Changing an antibody Fv against a DUF7352 domain-containing protein

Target, a DUF7352 domain-containing protein from Oceanospirillaceae (possibly a single domain of it): MKAIHKYRLEASESLSILHLRQGFRIVRFEYLVAERGLFLWVEEPLRADIPQVEVAFKVALTGKPVAMHYEYRDTALDPFGGEGYHLYQVKEKAAYQALQPAA

Starting Fv, with heavy (H:) and light (L:) chains each numbered sequentially: VH: DVKLVESGGGLVKLGGSLKLSCAASGFTFYIYDLSWVRQTPEKRLELVAVIKAEDGKTYYPDTVKGRFTISRDNAQNTLYLQMSSLKSEDTALYYCARVYHNIIWFLDYWGQGTTLTVSS VL: DVVMTQTPLSLPVSLGDQASISCRSSQSLLSSNGIQVLHWYLQKPGQSPKLLIYKASERFSGVPDRFSGSGSGTDFTLKISRVEAEDLGVYFCSQSLGNTITFGGGTKLEIK

Predicted complex (target, then binder):
């Protein structure tokens, strides 16, 4: 069994730290006008024996720097101002380096 | 269950050096900024160092800048404090503490501390 | 450097009393994002400090609702509506403006 859950994220440079079941999948990232905020939809396993892990996200405005090893996931557009909110998943630097071609 | 366990404290002569360790478990280590805070014999709390998770940038108060170095090993889930040129005023109980918020620093979990005594 | 001043230094109470602890800063703790960067910790006897209140008024997980924080700018207050034996210890405020942390000198809550 699995389900899609909805999480509110911080719109600023502040990290959003979620507790998600291993095997989760990001489905959608959007600005919701009615709720005046940024939201993330995540598909998760419902099995109680699947552990939860901490997963951190950083939302960056267009042109703002993020670490090279953070993984881009999606962009949500502000429907009023044209601002772009870019979603990055915090990743361990060692995992990023392991994926780079050997020099 | 978040757990932080400091070690490496002891008795050190003036001008000496010592390296503290903090073993972390129960949370995803590489997400969080981390810090050292000390409590003096007078029971005052003082920030000693912070290390950022994202870029590894370090911050120190003037009282220890140039003498202390904070570092982290994300593969071993361990935080370190290398101390040198030790002074009598460095005598304290040293805590490892997790920094919850990457921008607004508040210390949500603390270890039990390890004692440094600097003797003449 | 932001100086944090706590009053009183010692606060004797009877169990069930209300307690009020003051913390003042040498400059405003209102960040550019509109957040009061003032936090409260409790150190019970023989223990390390534990977070109680962050951002002036937000209770940390597991903190009973008899604890409340208020204030803005340079003046902040921690209140305990009905003191219990487990609330005894030393209370510290701290500020976290601009890549710094400084702590107040502490207020000891003790039995009268």
């Amino acid at each position: 069994m699995k389900a899609i859950h909805k999480y509110r994220l911080e719109a600023s440079e502040s990290l959003s730290i979620l507790h998600l079941r291993q095997g989760f999948r990001i489905v959608r990232f959007e600005y919701l006008v009615a709720e005046r905020g940024l939201f993330l939809w995540v598909e998760e396993p419902l099995r109680a024996d699947i552990p939860q892990v901490e997963v951190a996200f950083k939302v960056a405005l267009t042109g703002k720097p993020v670490a090279m090893h953070y993984e881009y996931r999606d962009t949500a557009l502000d429907p009023f101002g044209g601002e772009g909110y870019h979603l990055y998943q915090v990743k361990e630097k060692a995992a990023y380096q392991a994926l780079q071609p050997a020099a | 269950d978040v757990k932080l366990v400091e070690s490496g404290g002891g008795l050190v002569k003036l001008g000496g050096s010592l390296k503290l360790s903090c073993a972390a478990s129960g949370f995803t280590f590489y997400i969080y900024d981390l810090s050292w805070v000390r409590q003096t014999p007078e029971k005052r709390l003082e920030l000693v160092a912070v290390i950022k998770a994202e870029d590894g940038k370090t911050y120190y108060p003037d009282t220890v800048k140039g003498r202390f170095t904070i570092s982290r090993d994300n593969a071993q889930n361990t935080l370190y404090l290398q101390m040198s040129s030790l002074k009598s005023e460095d005598t304290a109980l040293y805590y490892c503490a997790r920094v919850y918020h990457n921008i607004i620093w508040f210390l949500d979990y603390w270890g039990q501390g390890t004692t440094l005594t600097v003797s003449s | 450097d932001v100086v944090m001043t706590q009053t009183p230094l010692s606060l004797p109470v009877s169990l069930g009393d209300q307690a009020s602890i003051s913390c003042r800063s040498s400059q405003s703790l209102l960040s550019s994002n509109g957040i009061q960067v003032l936090h409260w910790y409790l150190q019970k006897p023989g223990q390390s400090p534990k977070l109680l209140i962050y951002k002036a008024s937000e209770r940390f997980s597991g903190v009973p609702d008899r604890f409340s924080g208020s204030g803005s700018g340079t003046d902040f207050t921690l209140k305990i509506s009905r003191v219990e034996a487990e609330d005894l210890g030393v209370y510290f405020c701290s500020q976290s403006l601009g890549n710094t942390i400084t702590f107040g000198g502490g207020t000891k809550l003790e039995i009268k």

All structures and binding outcomes described here were predicted by computation, and none was measured.

Step 1. The predicted binding verdict on H:p.Tyr30Pro, in CDR-H1, was steady, and the starting design remained the baseline. H:Tyr30 had rested against target Val90, Lys91 and Glu92, whereas proline made no lasting contact. The binder also adopted a different pose, which may have offset the loss, so the tie did not show that those contacts were worthless.

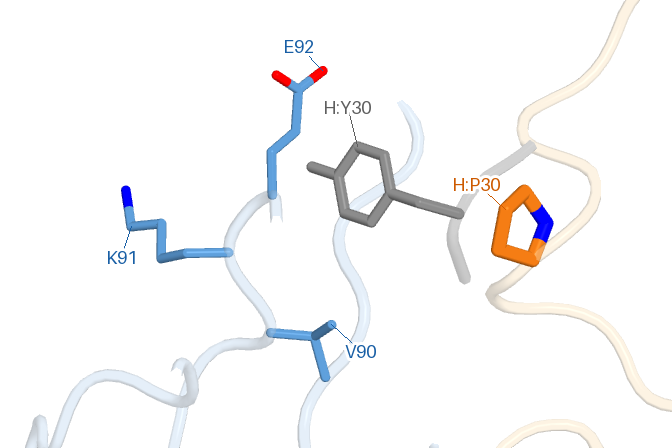
H:p.Tyr30Pro beside target Val90, Lys91 and Glu92, with the old side chain in gray, the new one in orange and target residues in blue. The close-ups each come from a single predicted structure, whose polar contacts are dashed; some don't hold up in repeat predictions, and the text doesn't count them.

Step 2. With H:p.Ile31Leu in CDR-H1, the binder was predicted to underperform the baseline. Isoleucine had touched target Ile17, Glu54 and Ala56; leucine exchanged Ile17 for Val90. H:Tyr30 lost target Val90, and H:Glu54 left target Ala67 while gaining a hydrogen bond to Tyr70. The two side chains are similarly hydrophobic, so isoleucine's branch near the backbone probably fitted this strand surface better.

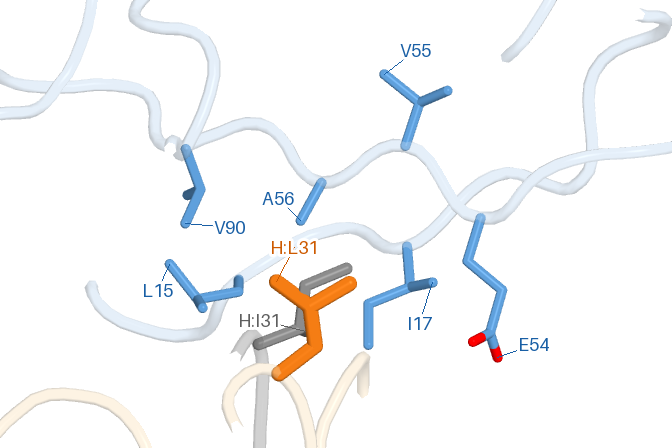
H:p.Ile31Leu with target Ile17, Glu54, Ala56 and Val90.

Step 3. For H:p.Asn102Phe, in CDR-H3, the modelled grip on the target loosened. Asparagine had lain against target Ser14 and Leu15 and hydrogen-bonded to the backbone of Glu13 and Leu15. Phenylalanine cannot form such bonds and found no stable contact in their place, suggesting that this exposed loop backbone needed a polar partner.

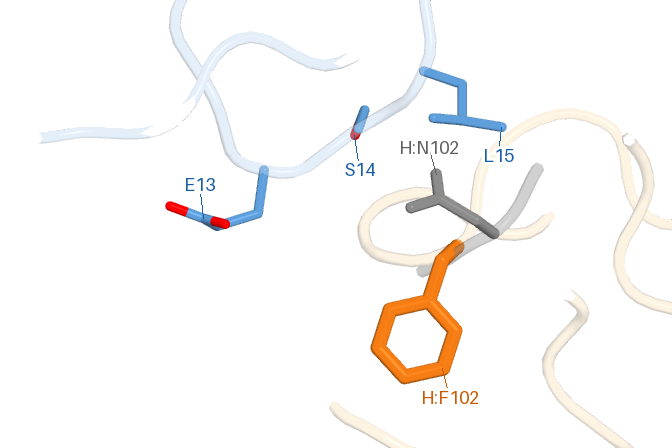
H:p.Asn102Phe with target Glu13, Ser14 and Leu15.

Step 4. The model said that H:p.Glu54Lys, in CDR-H2, greatly weakened the interface. Glutamate had formed a salt bridge with target Lys58, bonded to the backbone of Ala67 and touched Ala67 and Tyr70. The variant could not be placed reliably on the target, so its contacts were unknown. A likely cause was that reversing the charge turned attraction to target Lys58 into repulsion.

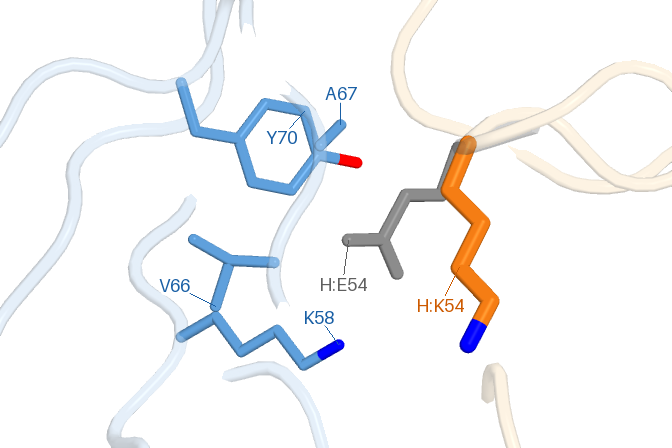
H:p.Glu54Lys laid onto the earlier design's pose, with target Lys58, Ala67 and Tyr70.

Step 5. For H:p.Tyr30Arg, in CDR-H1, the computed verdict was much worse binding. Tyrosine had covered target Val90, Lys91 and Glu92, but with arginine no trustworthy binding arrangement emerged. Since proline had been tolerated, losing the ring was an insufficient explanation. A long, positively charged side chain near target Lys91 may have been the problem.

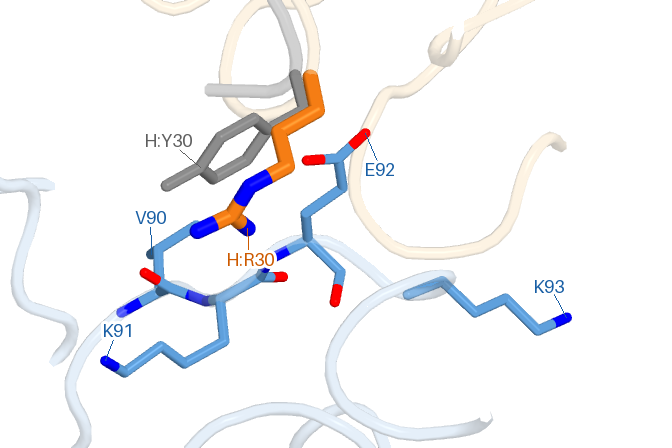
H:p.Tyr30Arg laid onto the earlier design's pose, with target Val90, Lys91, Glu92 and Lys93.

Step 6. Carrying H:p.Tyr30Phe at the same position, the binder appeared to match the baseline in predicted binding. Phenylalanine kept tyrosine's contacts with target Val90, Lys91 and Glu92, implying that the hydroxyl added little in this pose. The starting design remained the baseline.

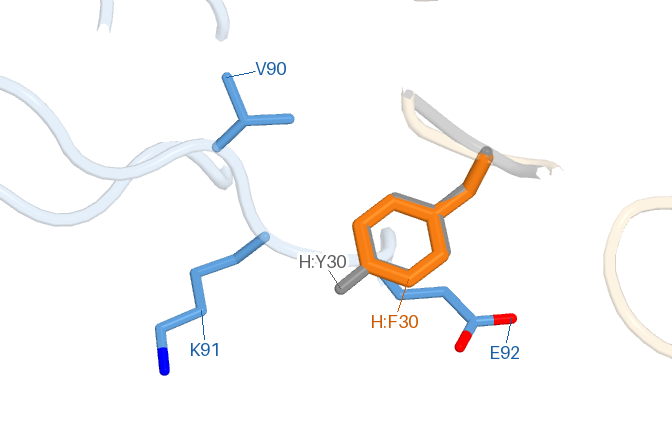
H:p.Tyr30Phe with target Val90, Lys91 and Glu92.

Step 7. With H:p.Tyr100Phe, in CDR-H3, the predicted grip tightened, and this variant became the baseline. Tyrosine had only grazed target Ile17, while phenylalanine settled against it and the pose shifted. H:Asp33 and H:Lys52 gained hydrogen bonds to target Ser14. H:Tyr30 bonded to the backbone of target Glu92 but left Val90, and H:Glu54 lost target Ala67. Removing the hydroxyl plausibly let the ring sit closer to a hydrophobic side chain, though the rearranged contacts may also have contributed.

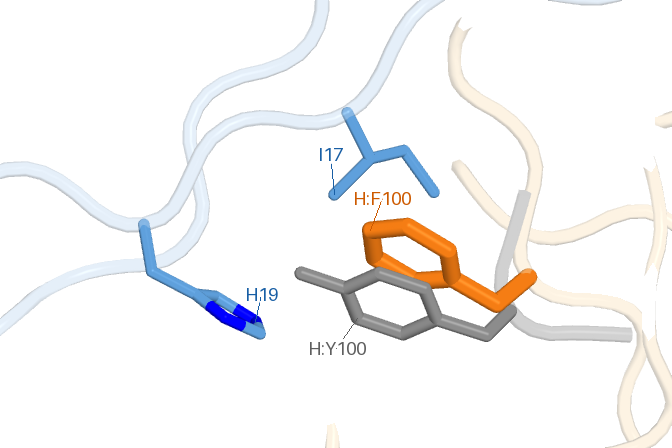
H:p.Tyr100Phe with target Ile17 and His19, the old binder laid onto the new pose.

Step 8. According to the model, H:p.Tyr32Trp in CDR-H1 severely weakened the interface. Like tyrosine, tryptophan touched target Ile17 and Glu54 and hydrogen-bonded to Glu54. The losses lay elsewhere: H:Phe100 left target Ile17, H:Tyr30 left target Lys91, and H:His101 lost its bond to the backbone of target Leu15. The larger ring probably kept its own contacts by displacing its neighbors.

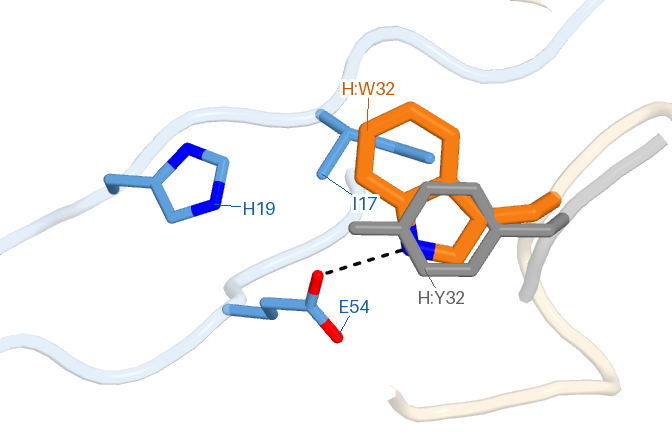
H:p.Tyr32Trp with target Ile17, His19 and Glu54.

Step 9. The verdict on H:p.Lys52Leu, in CDR-H2, was improved predicted binding, and the change joined the baseline. Lysine's hydrogen bond to target Ser14 gave way to leucine lying against target Glu13, while H:Phe100 gained contact with target His19. Partly burying a charged amine is costly, and the bond may not have repaid that cost. Leucine could instead have covered the nonpolar stem of the glutamate.

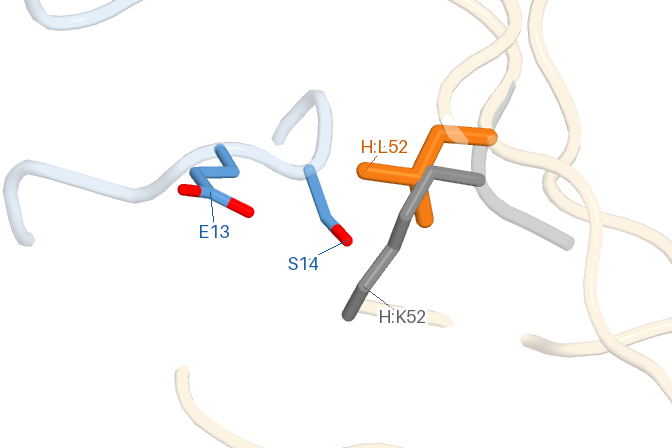
H:p.Lys52Leu with target Glu13 and Ser14.

Step 10. With H:p.Glu54Asp in CDR-H2, the binder was expected to outbind the baseline, and the change was carried forward. Aspartate retained glutamate's salt bridge with target Lys58 and its contacts with Leu15, Lys58 and Tyr70. It added a hydrogen bond to target Tyr70, although H:Phe100 lost target His19. Together with the lysine result, this suggested that the site favored a negative charge, better positioned on the shorter side chain.

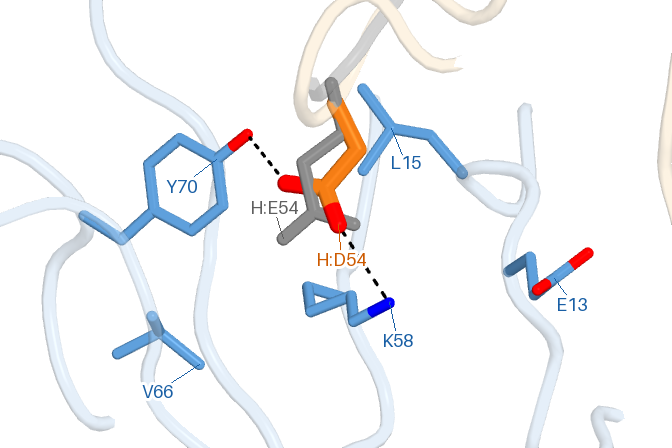
H:p.Glu54Asp with target Leu15, Lys58 and Tyr70.

Step 11. For H:p.Asp33Leu, in CDR-H1, the computed grip loosened sharply. Aspartate had hydrogen-bonded to target Ser14, and the leucine variant yielded no dependable pose. Unlike H:Lys52, this partner of the serine did not tolerate a hydrophobic replacement. It may have anchored the target loop or supported the binder's own loops, but the contacts could not distinguish these roles.

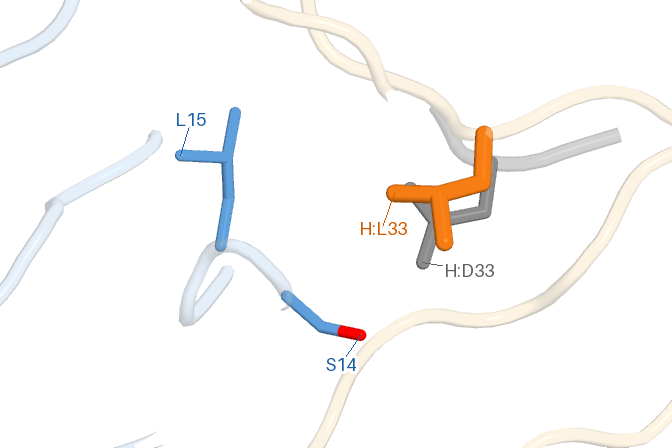
H:p.Asp33Leu with target Ser14 and Leu15.

Step 12. The model indicated that H:p.Phe100Gln, in CDR-H3, weakened the interface. Phenylalanine had pressed against target Ile17, whereas glutamine held no consistent contact. H:His101 lost its hydrogen bond to target Ser12 and its backbone pairing with Ile17, and H:Ile103 left target Glu10. A flexible polar side chain apparently could not hold the loop in place as the ring had.

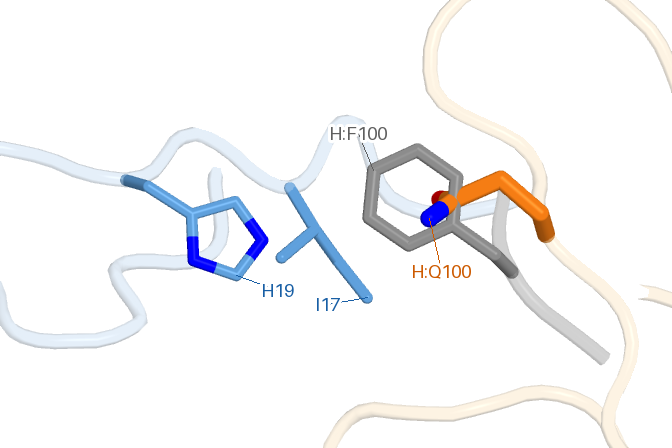
H:p.Phe100Gln with target Ile17 and His19.

Step 13. The predicted verdict on H:p.Ile103Asp, in CDR-H3, was worse binding. In the current baseline, isoleucine lay across target Arg8, Leu9 and Glu10; aspartate reached only Glu10. H:Asn102 traded its bond to the backbone of target Arg8 for one from its own backbone to Ser16, and H:Phe100 touched target His19. Reduced nonpolar contact and like charges meeting at target Glu10 were plausible causes.

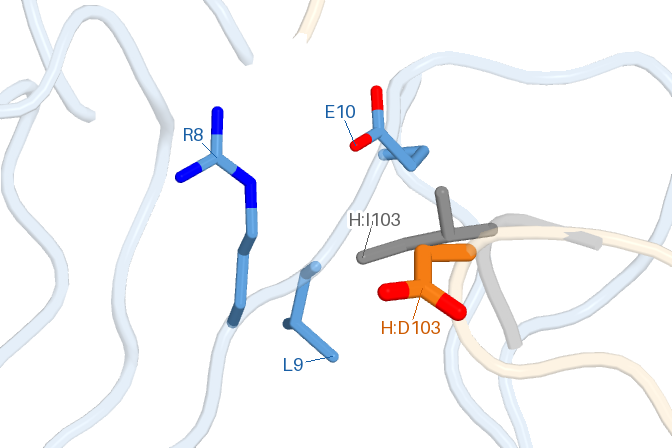
H:p.Ile103Asp with target Arg8, Leu9 and Glu10.

Step 14. With H:p.Thr28Asn in CDR-H1, the binder was predicted to equal the baseline, which stayed unchanged. Threonine had hydrogen-bonded to target Glu54 through its backbone and side chain. Asparagine kept only the backbone bond, while H:Phe100 gained target His19. The threonine hydroxyl therefore seemed to contribute little.

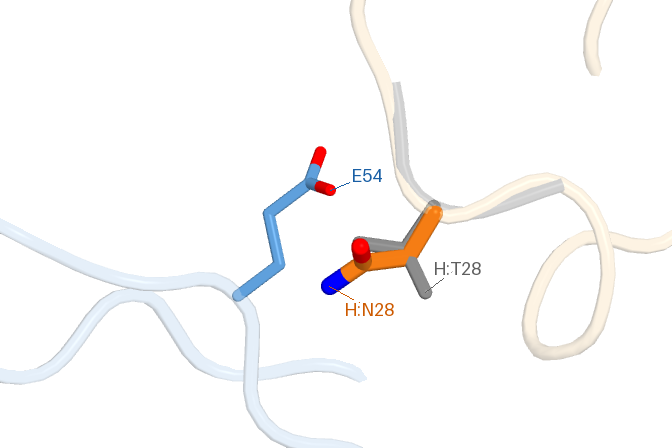
H:p.Thr28Asn with target Glu54.

Step 15. For L:p.Asn99Tyr, in CDR-L3, the modelled grip neither tightened nor loosened, and the change was not kept. Asparagine had brushed target Glu13, and tyrosine only skimmed Ser12 and Glu13. The position was probably too peripheral for a larger side chain to help.

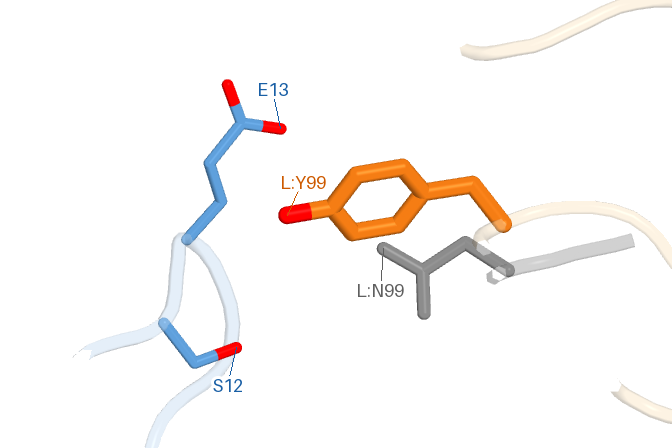
L:p.Asn99Tyr with target Ser12 and Glu13.

Step 16. In the model, H:p.Thr28Tyr in CDR-H1 left the strength of the interface about the same, so threonine stayed. Tyrosine gave up threonine's hydrogen bonds to target Glu54 and made only glancing contact with it, while H:Phe100 again reached target His19. Even the backbone bond appeared dispensable, perhaps because water could replace it.

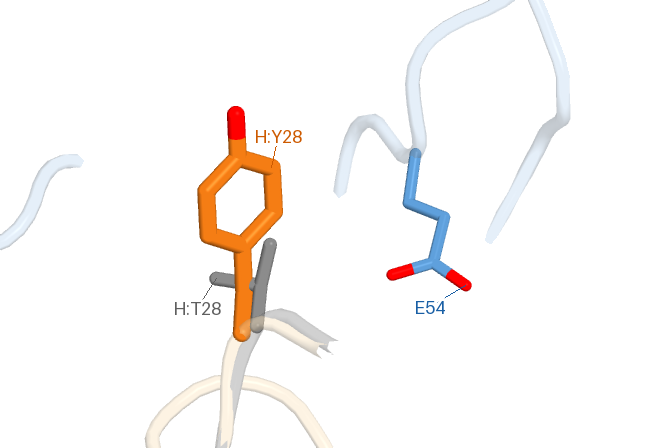
H:p.Thr28Tyr with target Glu54.

Step 17. The computed verdict on H:p.Phe100Val, in CDR-H3, was weaker binding. Valine did not maintain phenylalanine's contact with target Ile17. As with glutamine, H:His101 lost its bond to target Ser12 and its backbone pairing with Ile17. H:Lys57 also stopped packing against target Glu13, while the backbone of H:Asp54 gained a bond to target Tyr70. Hydrophobicity alone seemed insufficient without the reach of a ring.

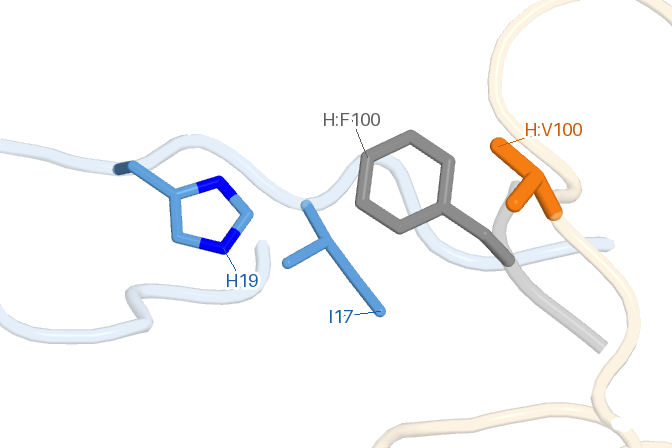
H:p.Phe100Val with target Ile17 and His19.

The best design combined H:p.Tyr100Phe, H:p.Lys52Leu and H:p.Glu54Asp. It had a confidently modelled interface and was predicted to bind far better than the starting Fv.

Final sequence: VH: DVKLVESGGGLVKLGGSLKLSCAASGFTFYIYDLSWVRQTPEKRLELVAVILADDGKTYYPDTVKGRFTISRDNAQNTLYLQMSSLKSEDTALYYCARVFHNIIWFLDYWGQGTTLTVSS VL: DVVMTQTPLSLPVSLGDQASISCRSSQSLLSSNGIQVLHWYLQKPGQSPKLLIYKASERFSGVPDRFSGSGSGTDFTLKISRVEAEDLGVYFCSQSLGNTITFGGGTKLEIK

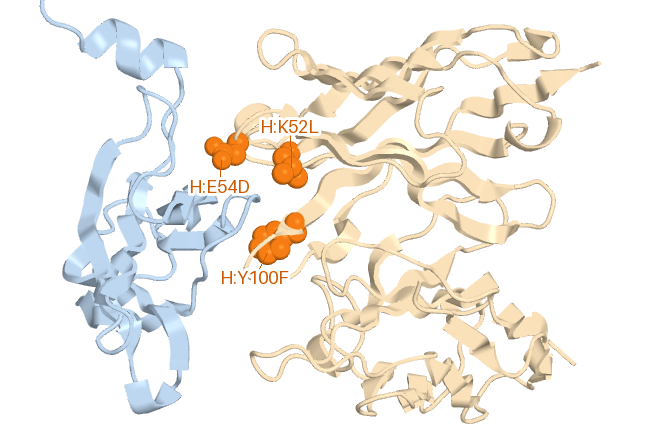
The whole final complex, with the target in pale blue, the binder in pale orange and side chains that differ from the start as orange spheres.

The predictions favored an interface carried mainly by the heavy chain, with closely fitted side chains around target Ile17: H:Ile31, H:Phe100 and H:Tyr32, which also bonded to target Glu54. Beside them, H:His101 paired its backbone with target Ile17. Target Lys58 and Tyr70 were best met by the short acid H:Asp54. Along target Arg8 to Leu15, the preferred partners were polar H:Asp33 at Ser14, polar H:Asn102 against the backbone, and nonpolar H:Leu52 and H:Ile103 against Glu13 and Arg8 to Glu10, respectively.

The predictions argued against positive charge at H:30 or H:54, extra bulk at H:32, leucine at H:31, hydrophobic replacements at H:33 or H:102, and an acid at H:103. At H:100 they favored a plain aromatic ring over smaller or more polar side chains. H:28 and L:99 tolerated the changes tried, as did H:30 in the starting design when it stayed uncharged, but none of these offered a predicted gain.